The target is a Halobacterial output domain-containing protein from Halobacteria, possibly just one domain of it: MNAPAPTRTHDPISVRVVTAVAEAAGTDPIDLEPPLYHSVDPEALDRLLCTGLDGQIRFEYRGYTVTVQGDGTVSVDGVTDTDSQ

The starting binder is an antibody Fv: VH: QVQLQESGPGLVKPSETLSLTCTVSGGSIKILRYHWGWIRQPPGKGLEWIGSINIYVRPNYNPSLKSRVTISVDTSKNQFSLKMNSMTAADTAVYYCARAEFPYDSDNPYNLYYYFDYWGQGTLVTVSS VL: QSALTQPPSVSGAPGQRVAISCTGSSANIDASDGFHWYQQLPRTAPKLLIYGNSKRPSGVPDRFSGSQSGTSASLVITGLQPEDEADYFCQSYDPSLRQTVFGTGTKVTVL

Predicted complex (target, then binder):
Amino acid sequence: MNAPAPTRTHDPISVRVVTAVAEAAGTDPIDLEPPLYHSVDPEALDRLLCTGLDGQIRFEYRGYTVTVQGDGTVSVDGVTDTDSQ
Amino acid sequence: QVQLQESGPGLVKPSETLSLTCTVSGGSIKILRYHWGWIRQPPGKGLEWIGSINIYVRPNYNPSLKSRVTISVDTSKNQFSLKMNSMTAADTAVYYCARAEFPYDSDNPYNLYYYFDYWGQGTLVTVSS
Amino acid sequence: QSALTQPPSVSGAPGQRVAISCTGSSANIDASDGFHWYQQLPRTAPKLLIYGNSKRPSGVPDRFSGSQSGTSASLVITGLQPEDEADYFCQSYDPSLRQTVFGTGTKVTVL
């Protein structure tokens, strides 16, 4: 908001997953426990999708089913996030 | 504008533990895409990355230091900290905290870049008996 | 183990062009992660100078430019000025070790 920082058009997939799960849980992302890396390797997830995966990745986090499509679309229990691009 | 400031002791005895804190102002440590790092520079020498942390991803440490380094975050104080055990004279250095973009490329969003855009002023830590 | 090698020093007269190389091990540095450069004026903290191989943050003069080829990068300073006398560090990331790697550093002397 005070930002000299540039406008971000894309967050890493791992950040978008945490944000989407927090929204589904009705909580602030900072309050999510346990951290994402207890369920999946976040950097491996981010790098894998850089290679243009044909398919999807699916895993459980905090009791939610998270699906990440090859095009970067993130969904939590079937609800697509708003920052899939 | 984001500002980072290191605080902690300037003198540590050999074999003791260094504890440093970086206070972030003008911005929030809770922003998920940023990583928070510690870098050191022995007098007259180059920069050595110690480690970085993001509260949702995973702390990463320089493999040569990993066995004695812990980086942690206190979101209530907007701070992150460095603890380094078993200090020796070789650990005498200026210690910097810094913020990293992770990952960001507005022109190619699938490139992963880790660069440090804001740095603290640094604090000299001397290890001496 | 990952390393980025730079010449220890380069020098030039005011107005001249200097170039600083940064060479990484091809086994450990993924060129797709880009190279970044920092200027460190005497007794100050490093300051981001170039990111993503060639991009300049706001406030960095266009006489500083960067480029990348394979596992190597280059920083070029044209129109060299006395205030450019500083240490310059390149930096990249080794994804296999998940390690940030700084170059060995180059002292630029303005004659």

Residues are numbered sequentially along each chain. At the start, heavy CDR-H1 and CDR-H2 meet the target's Asp11, Val15, Pro29, Ile30, Tyr37 and Pro42. CDR-H3 reaches target Arg47 and Cys50, while the light chain faces the charged Asp41, Glu43 and Arg47. Nothing here is measured: all structures and outcomes come from a predictive model.

Is heavy Y104I, in CDR-H3, predicted to improve, impair or maintain binding?

Result: It is predicted to maintain binding, and the starting design stays the current lead. Tyr104 only grazes target Thr7 and Arg8. Isoleucine rests against Pro12 and forms a backbone hydrogen bond with His10, without a net benefit.

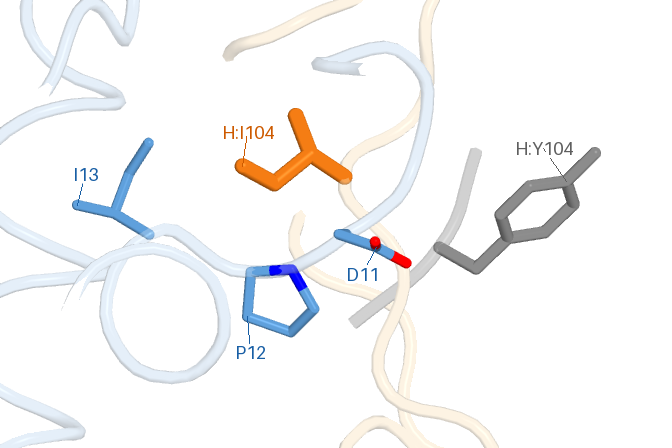
Heavy Y104I near target Asp11, Pro12 and Ile13, with the old binder overlaid on the new pose, the old side chain gray, the new one orange and target residues blue. Here and below, any dashes link polar atoms that lie close in one sampled model; only those that persist from model to model count as bonds in the text.

Does heavy S106D, also in CDR-H3, leave predicted binding unchanged?

Result: No, predicted binding goes up, and this candidate becomes the current lead. Ser106 hardly reaches target Thr9, whereas aspartate lies against His10. Heavy Tyr104 also gains a backbone hydrogen bond with His10 and contact with Asp11, suggesting a better-seated loop.

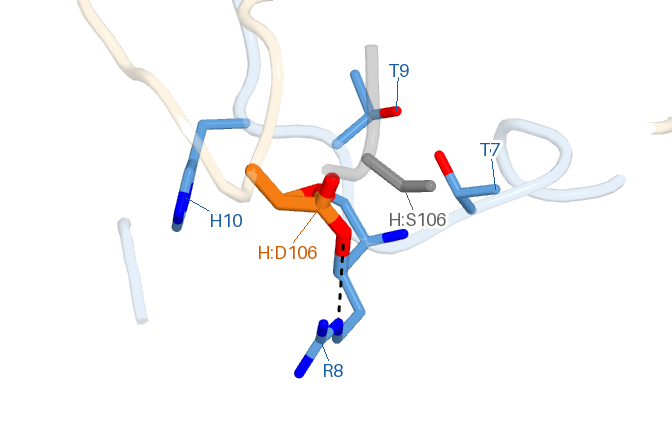
Heavy S106D beside target Thr7, Arg8, Thr9 and His10.

How does heavy R99L/light Y93T compare with the current lead?

Result: It is expected to underperform by a wide margin, and the model cannot place it reliably. Heavy Arg99 in CDR-H3 has no lasting target contact, but light Tyr93 in CDR-L3 hydrogen-bonds to target Glu43 and leans on Arg47. Threonine may be too short for this, or Arg99 may support its own loop.

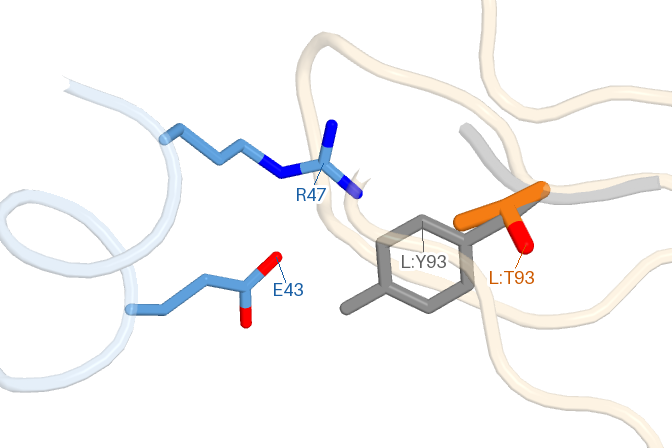
Light Y93T overlaid on the earlier pose, with target Glu43 and Arg47.

Is heavy N60S/light R98V an upgrade, a downgrade or a lateral move?

Result: A predicted downgrade. Light Arg98 in CDR-L3 forms salt bridges with target Asp41 and Glu43, whereas uncharged valine just brushes Glu43. Heavy position 60, in CDR-H2, loses only a marginal Glu43 contact, so the missing charge is the likelier cause.

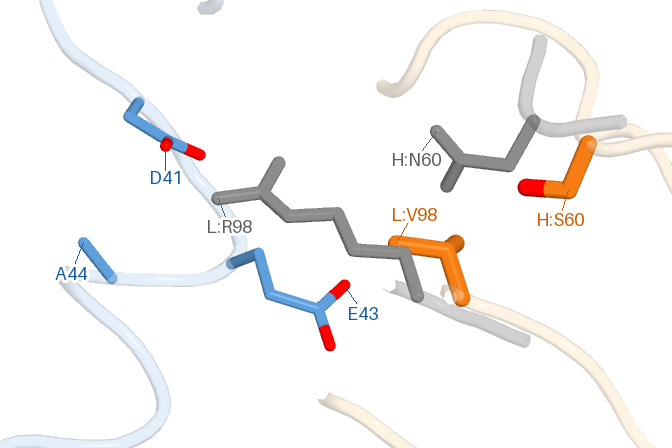
Heavy N60S/light R98V with target Asp41, Glu43 and Ala44.

What impact does heavy Y56K, in CDR-H2, have on predicted binding strength?

Result: Predicted strength decreases sharply, and no dependable pose emerges. Tyr56 covers target Val18, Pro29 and Ile30 and hydrogen-bonds to the backbone of the last two. With the loop as it stands, lysine apparently cannot replace those contacts.

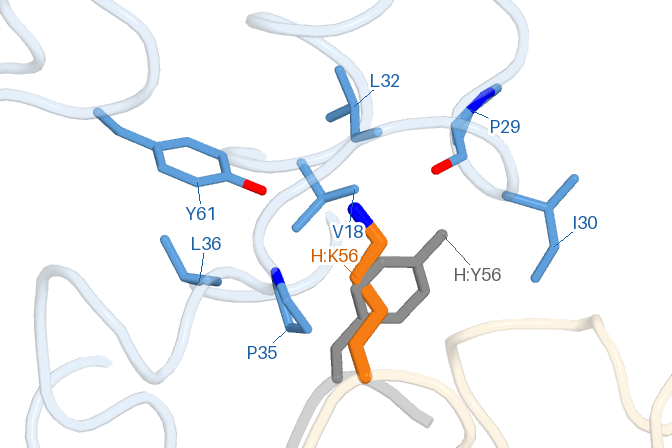
Heavy Y56K overlaid on the earlier pose, near target Val18, Pro29, Ile30 and Leu32.

What is the verdict on heavy F102I/light P95V: tighter, looser or the same?

Result: Looser in the prediction, with an uncertain pose. Heavy Phe102 in CDR-H3 sits against target Glu43, and light Pro95 in CDR-L3 against Arg47. Losing either the aromatic surface or proline's rigidity could be responsible.

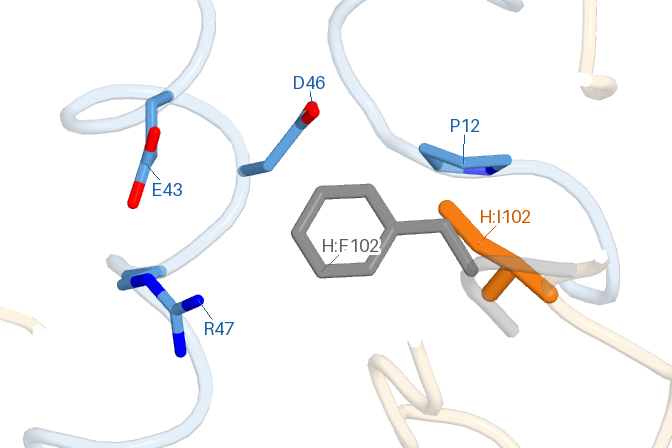
Heavy F102I with target Pro12, Glu43, Asp46 and Arg47.

Is heavy V57I, in CDR-H2, predicted to improve, impair or maintain binding?

Result: It is predicted to improve binding and becomes the current lead, with S106D retained. Valine contacts only target Pro42. Isoleucine also reaches Ser14 and Val15, its extra carbon apparently filling spare room. Backbone hydrogen bonds appear from heavy Ile57 to target Tyr37 and from heavy Tyr56 to target Leu36, and heavy Arg33 forms a salt bridge with target Asp11, as it does in the starting design.

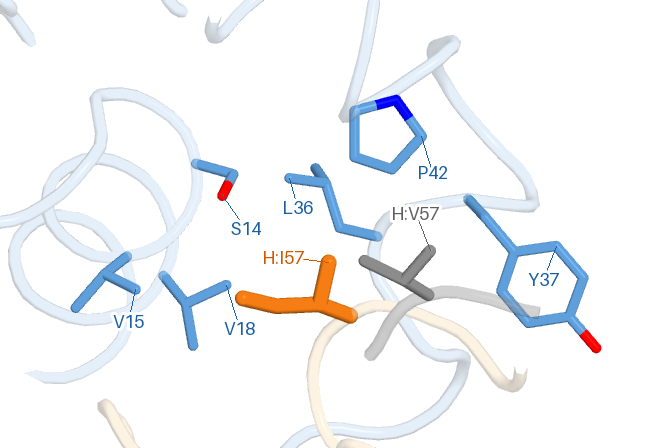
Heavy V57I among target Ser14, Val15, Tyr37 and Pro42.

Does heavy R58W/P59N, in CDR-H2, leave predicted binding unchanged?

Result: Yes, essentially unchanged in the model, so the current lead stands. Tryptophan keeps arginine's contacts with target Tyr37 and Pro42, while asparagine largely gives up proline's contact with Tyr37. Light Arg98 also loses its hold on target Glu43, so gains and losses may cancel.

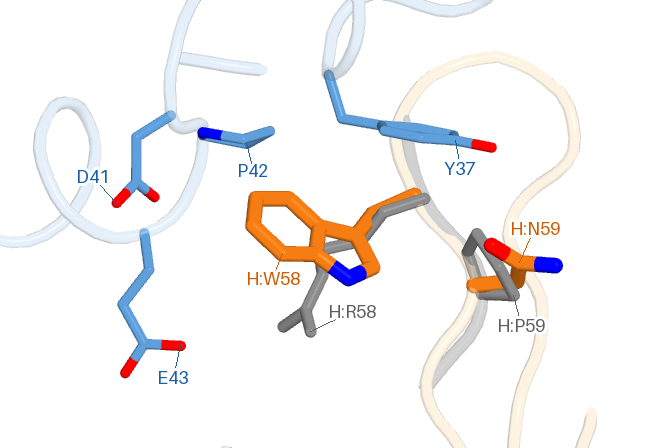
Heavy R58W/P59N with target Tyr37, Asp41, Pro42 and Glu43.

How does heavy F102S/L112M, in CDR-H3, compare with the current lead?

Result: It is predicted to fall far short. Phe102 now rests on target Pro12, which serine scarcely reaches. Leu112 contacts target Asp46 and Arg47, and methionine trades Arg47 for Pro12. Lost bulk at 102 is a plausible cause, but neither substitution is tested alone.

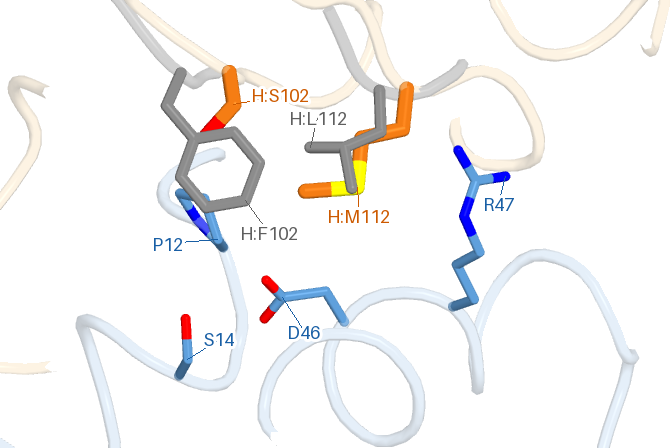
Heavy F102S/L112M with target Pro12, Ser14, Asp46 and Arg47.

Is heavy Y110R, in CDR-H3, an upgrade, a downgrade or a lateral move?

Result: An expected downgrade. Tyrosine covers target Leu49 and Cys50, while arginine keeps only Cys50, suggesting that this nonpolar patch prefers a ring to a charge. Both CDR-H2 backbone hydrogen bonds to target Leu36 and Tyr37 also disappear, as does heavy Asp106's contact with target His10.

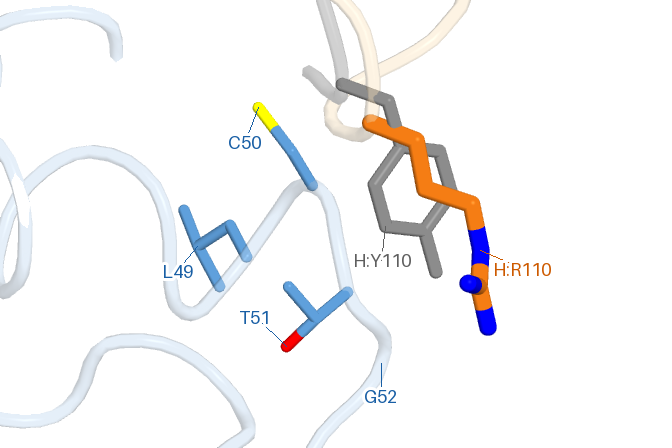
Heavy Y110R beside target Leu49, Cys50, Thr51 and Gly52.

What impact does heavy R33S, in CDR-H1, have on predicted binding strength?

Result: Computed strength decreases greatly, and the binder's placement becomes unreliable. Arg33 forms a salt bridge with target Asp11, and serine has neither the charge nor the reach to replace it.

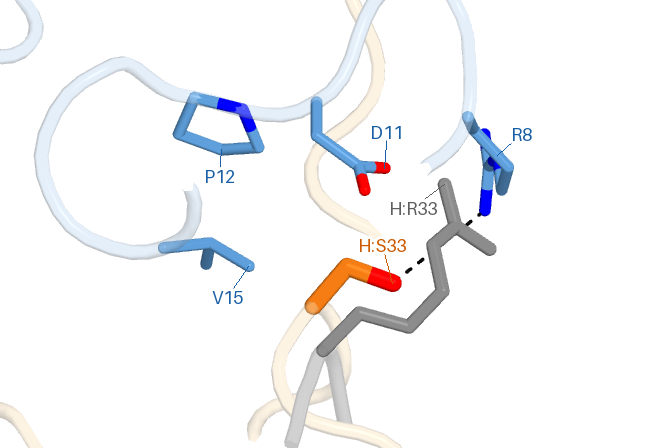
Heavy R33S with target Arg8, Asp11, Pro12 and Val15.

What is the verdict on heavy R33K: tighter, looser or the same?

Result: About the same in the prediction, and the current lead keeps arginine. Lysine only skims target Asp11 and Val15, so the salt bridge itself seems dispensable. Compared with serine, its length or positive charge may be enough.

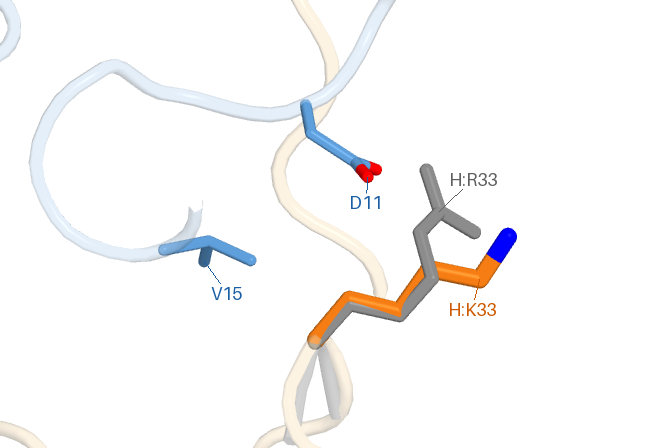
Heavy R33K near target Asp11 and Val15.

Is heavy Y56K/P59I, in CDR-H2, predicted to improve, impair or maintain binding?

Result: It is predicted to improve binding and becomes the current lead, in a shifted pose. Lys56 leaves tyrosine's contacts with target Val18 and Pro29 and runs along Ile30, Asp31, Leu32 and Pro35. It hydrogen-bonds to the backbone of Ile30 and Leu32 and forms a salt bridge with Glu33. Ile59, like proline, contacts target Tyr37.

Heavy Arg58 leaves Tyr37 and gains a salt bridge with target Asp46, while heavy Ile57 loses its backbone bond to Tyr37 and heavy Asp106 its His10 contact. Since Y56K alone fares badly in the earlier background, V57I, P59I or both may let the loop accommodate lysine.

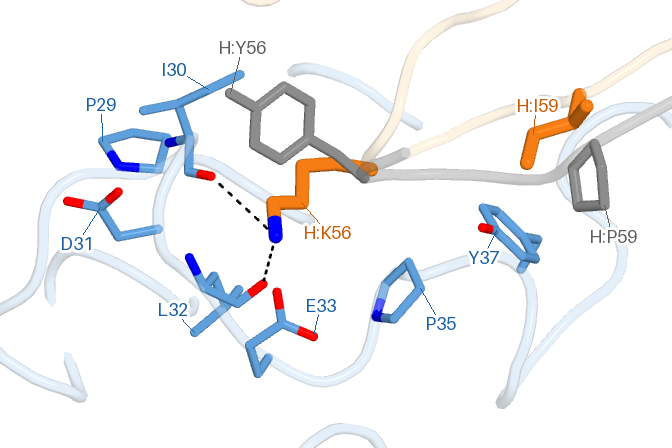
Heavy Y56K/P59I with target Ile30, Leu32, Glu33, Pro35 and Tyr37.

Does heavy L32N, in CDR-H1, leave predicted binding unchanged?

Result: No, predicted binding goes down steeply, with no trustworthy pose. Leu32 nestles against target Val15 and Val18, a hydrophobic surface that would offer asparagine's polar amide little in return for burial.

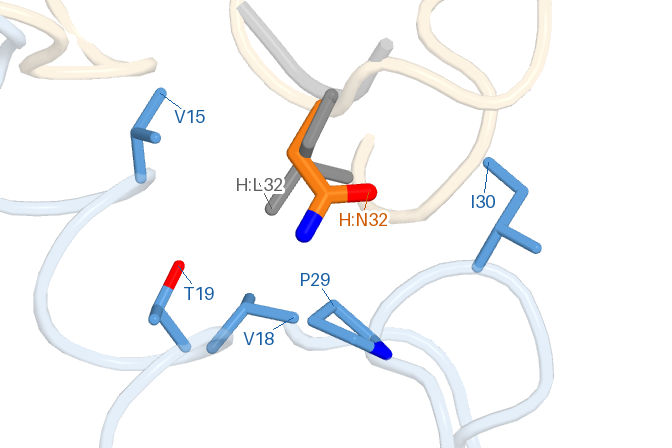
Heavy L32N overlaid on the earlier pose, near target Val15, Val18, Pro29 and Ile30.

How does light Q99A, in CDR-L3, compare with the current lead?

Result: It is expected to match the current lead and is not kept. Neither glutamine nor alanine makes a lasting target contact, which may explain the tolerance.

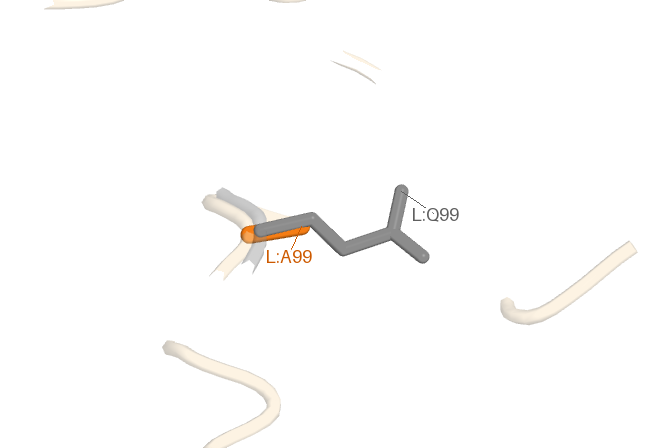
Light Q99A, with no target residue close enough to be drawn.

The best design overall carries heavy Y56K/V57I/P59I/S106D. It is predicted to bind far better than the start, with a confidently modelled interface: VH: QVQLQESGPGLVKPSETLSLTCTVSGGSIKILRYHWGWIRQPPGKGLEWIGSINIKIRINYNPSLKSRVTISVDTSKNQFSLKMNSMTAADTAVYYCARAEFPYDDDNPYNLYYYFDYWGQGTLVTVSS VL: QSALTQPPSVSGAPGQRVAISCTGSSANIDASDGFHWYQQLPRTAPKLLIYGNSKRPSGVPDRFSGSQSGTSASLVITGLQPEDEADYFCQSYDPSLRQTVFGTGTKVTVL

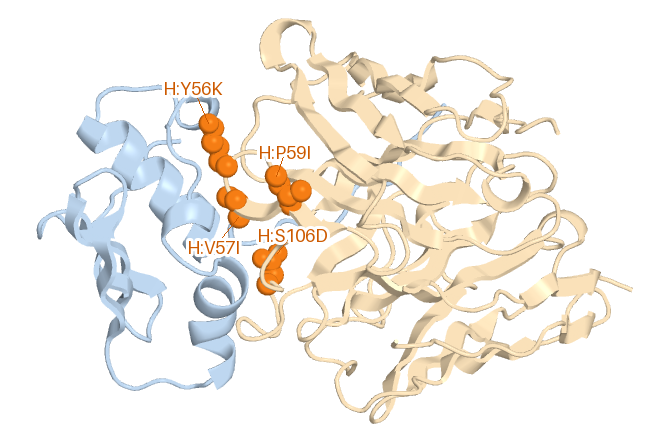
The final complex, with the target pale blue, the binder pale orange and side chains that differ from the start as orange spheres.

For this target, the predictions favor nonpolar side chains against the Val15 and Val18 patch, supplied by heavy Leu32 and Ile57, and an aromatic heavy Tyr110 over target Leu49 and Cys50. They favor a long, basic residue at heavy 33, and aspartate over serine at heavy 106. Lysine at heavy 56 suits target Glu33 and the nearby backbone, but is favored only alongside Ile57 and Ile59.

Around target Asp41, Glu43, Asp46 and Arg47, the modelled interface uses complementary charges from heavy Arg58, light Arg98 and light Asp33. Paired substitutions also suggest, less firmly, keeping light Arg98, Tyr93 and Pro95, and heavy Phe102 and Leu112. The predictions discourage polar or charged replacements on the nonpolar patches, a short uncharged side chain at heavy 33, and assuming that a substitution behaves the same way once its neighbors change.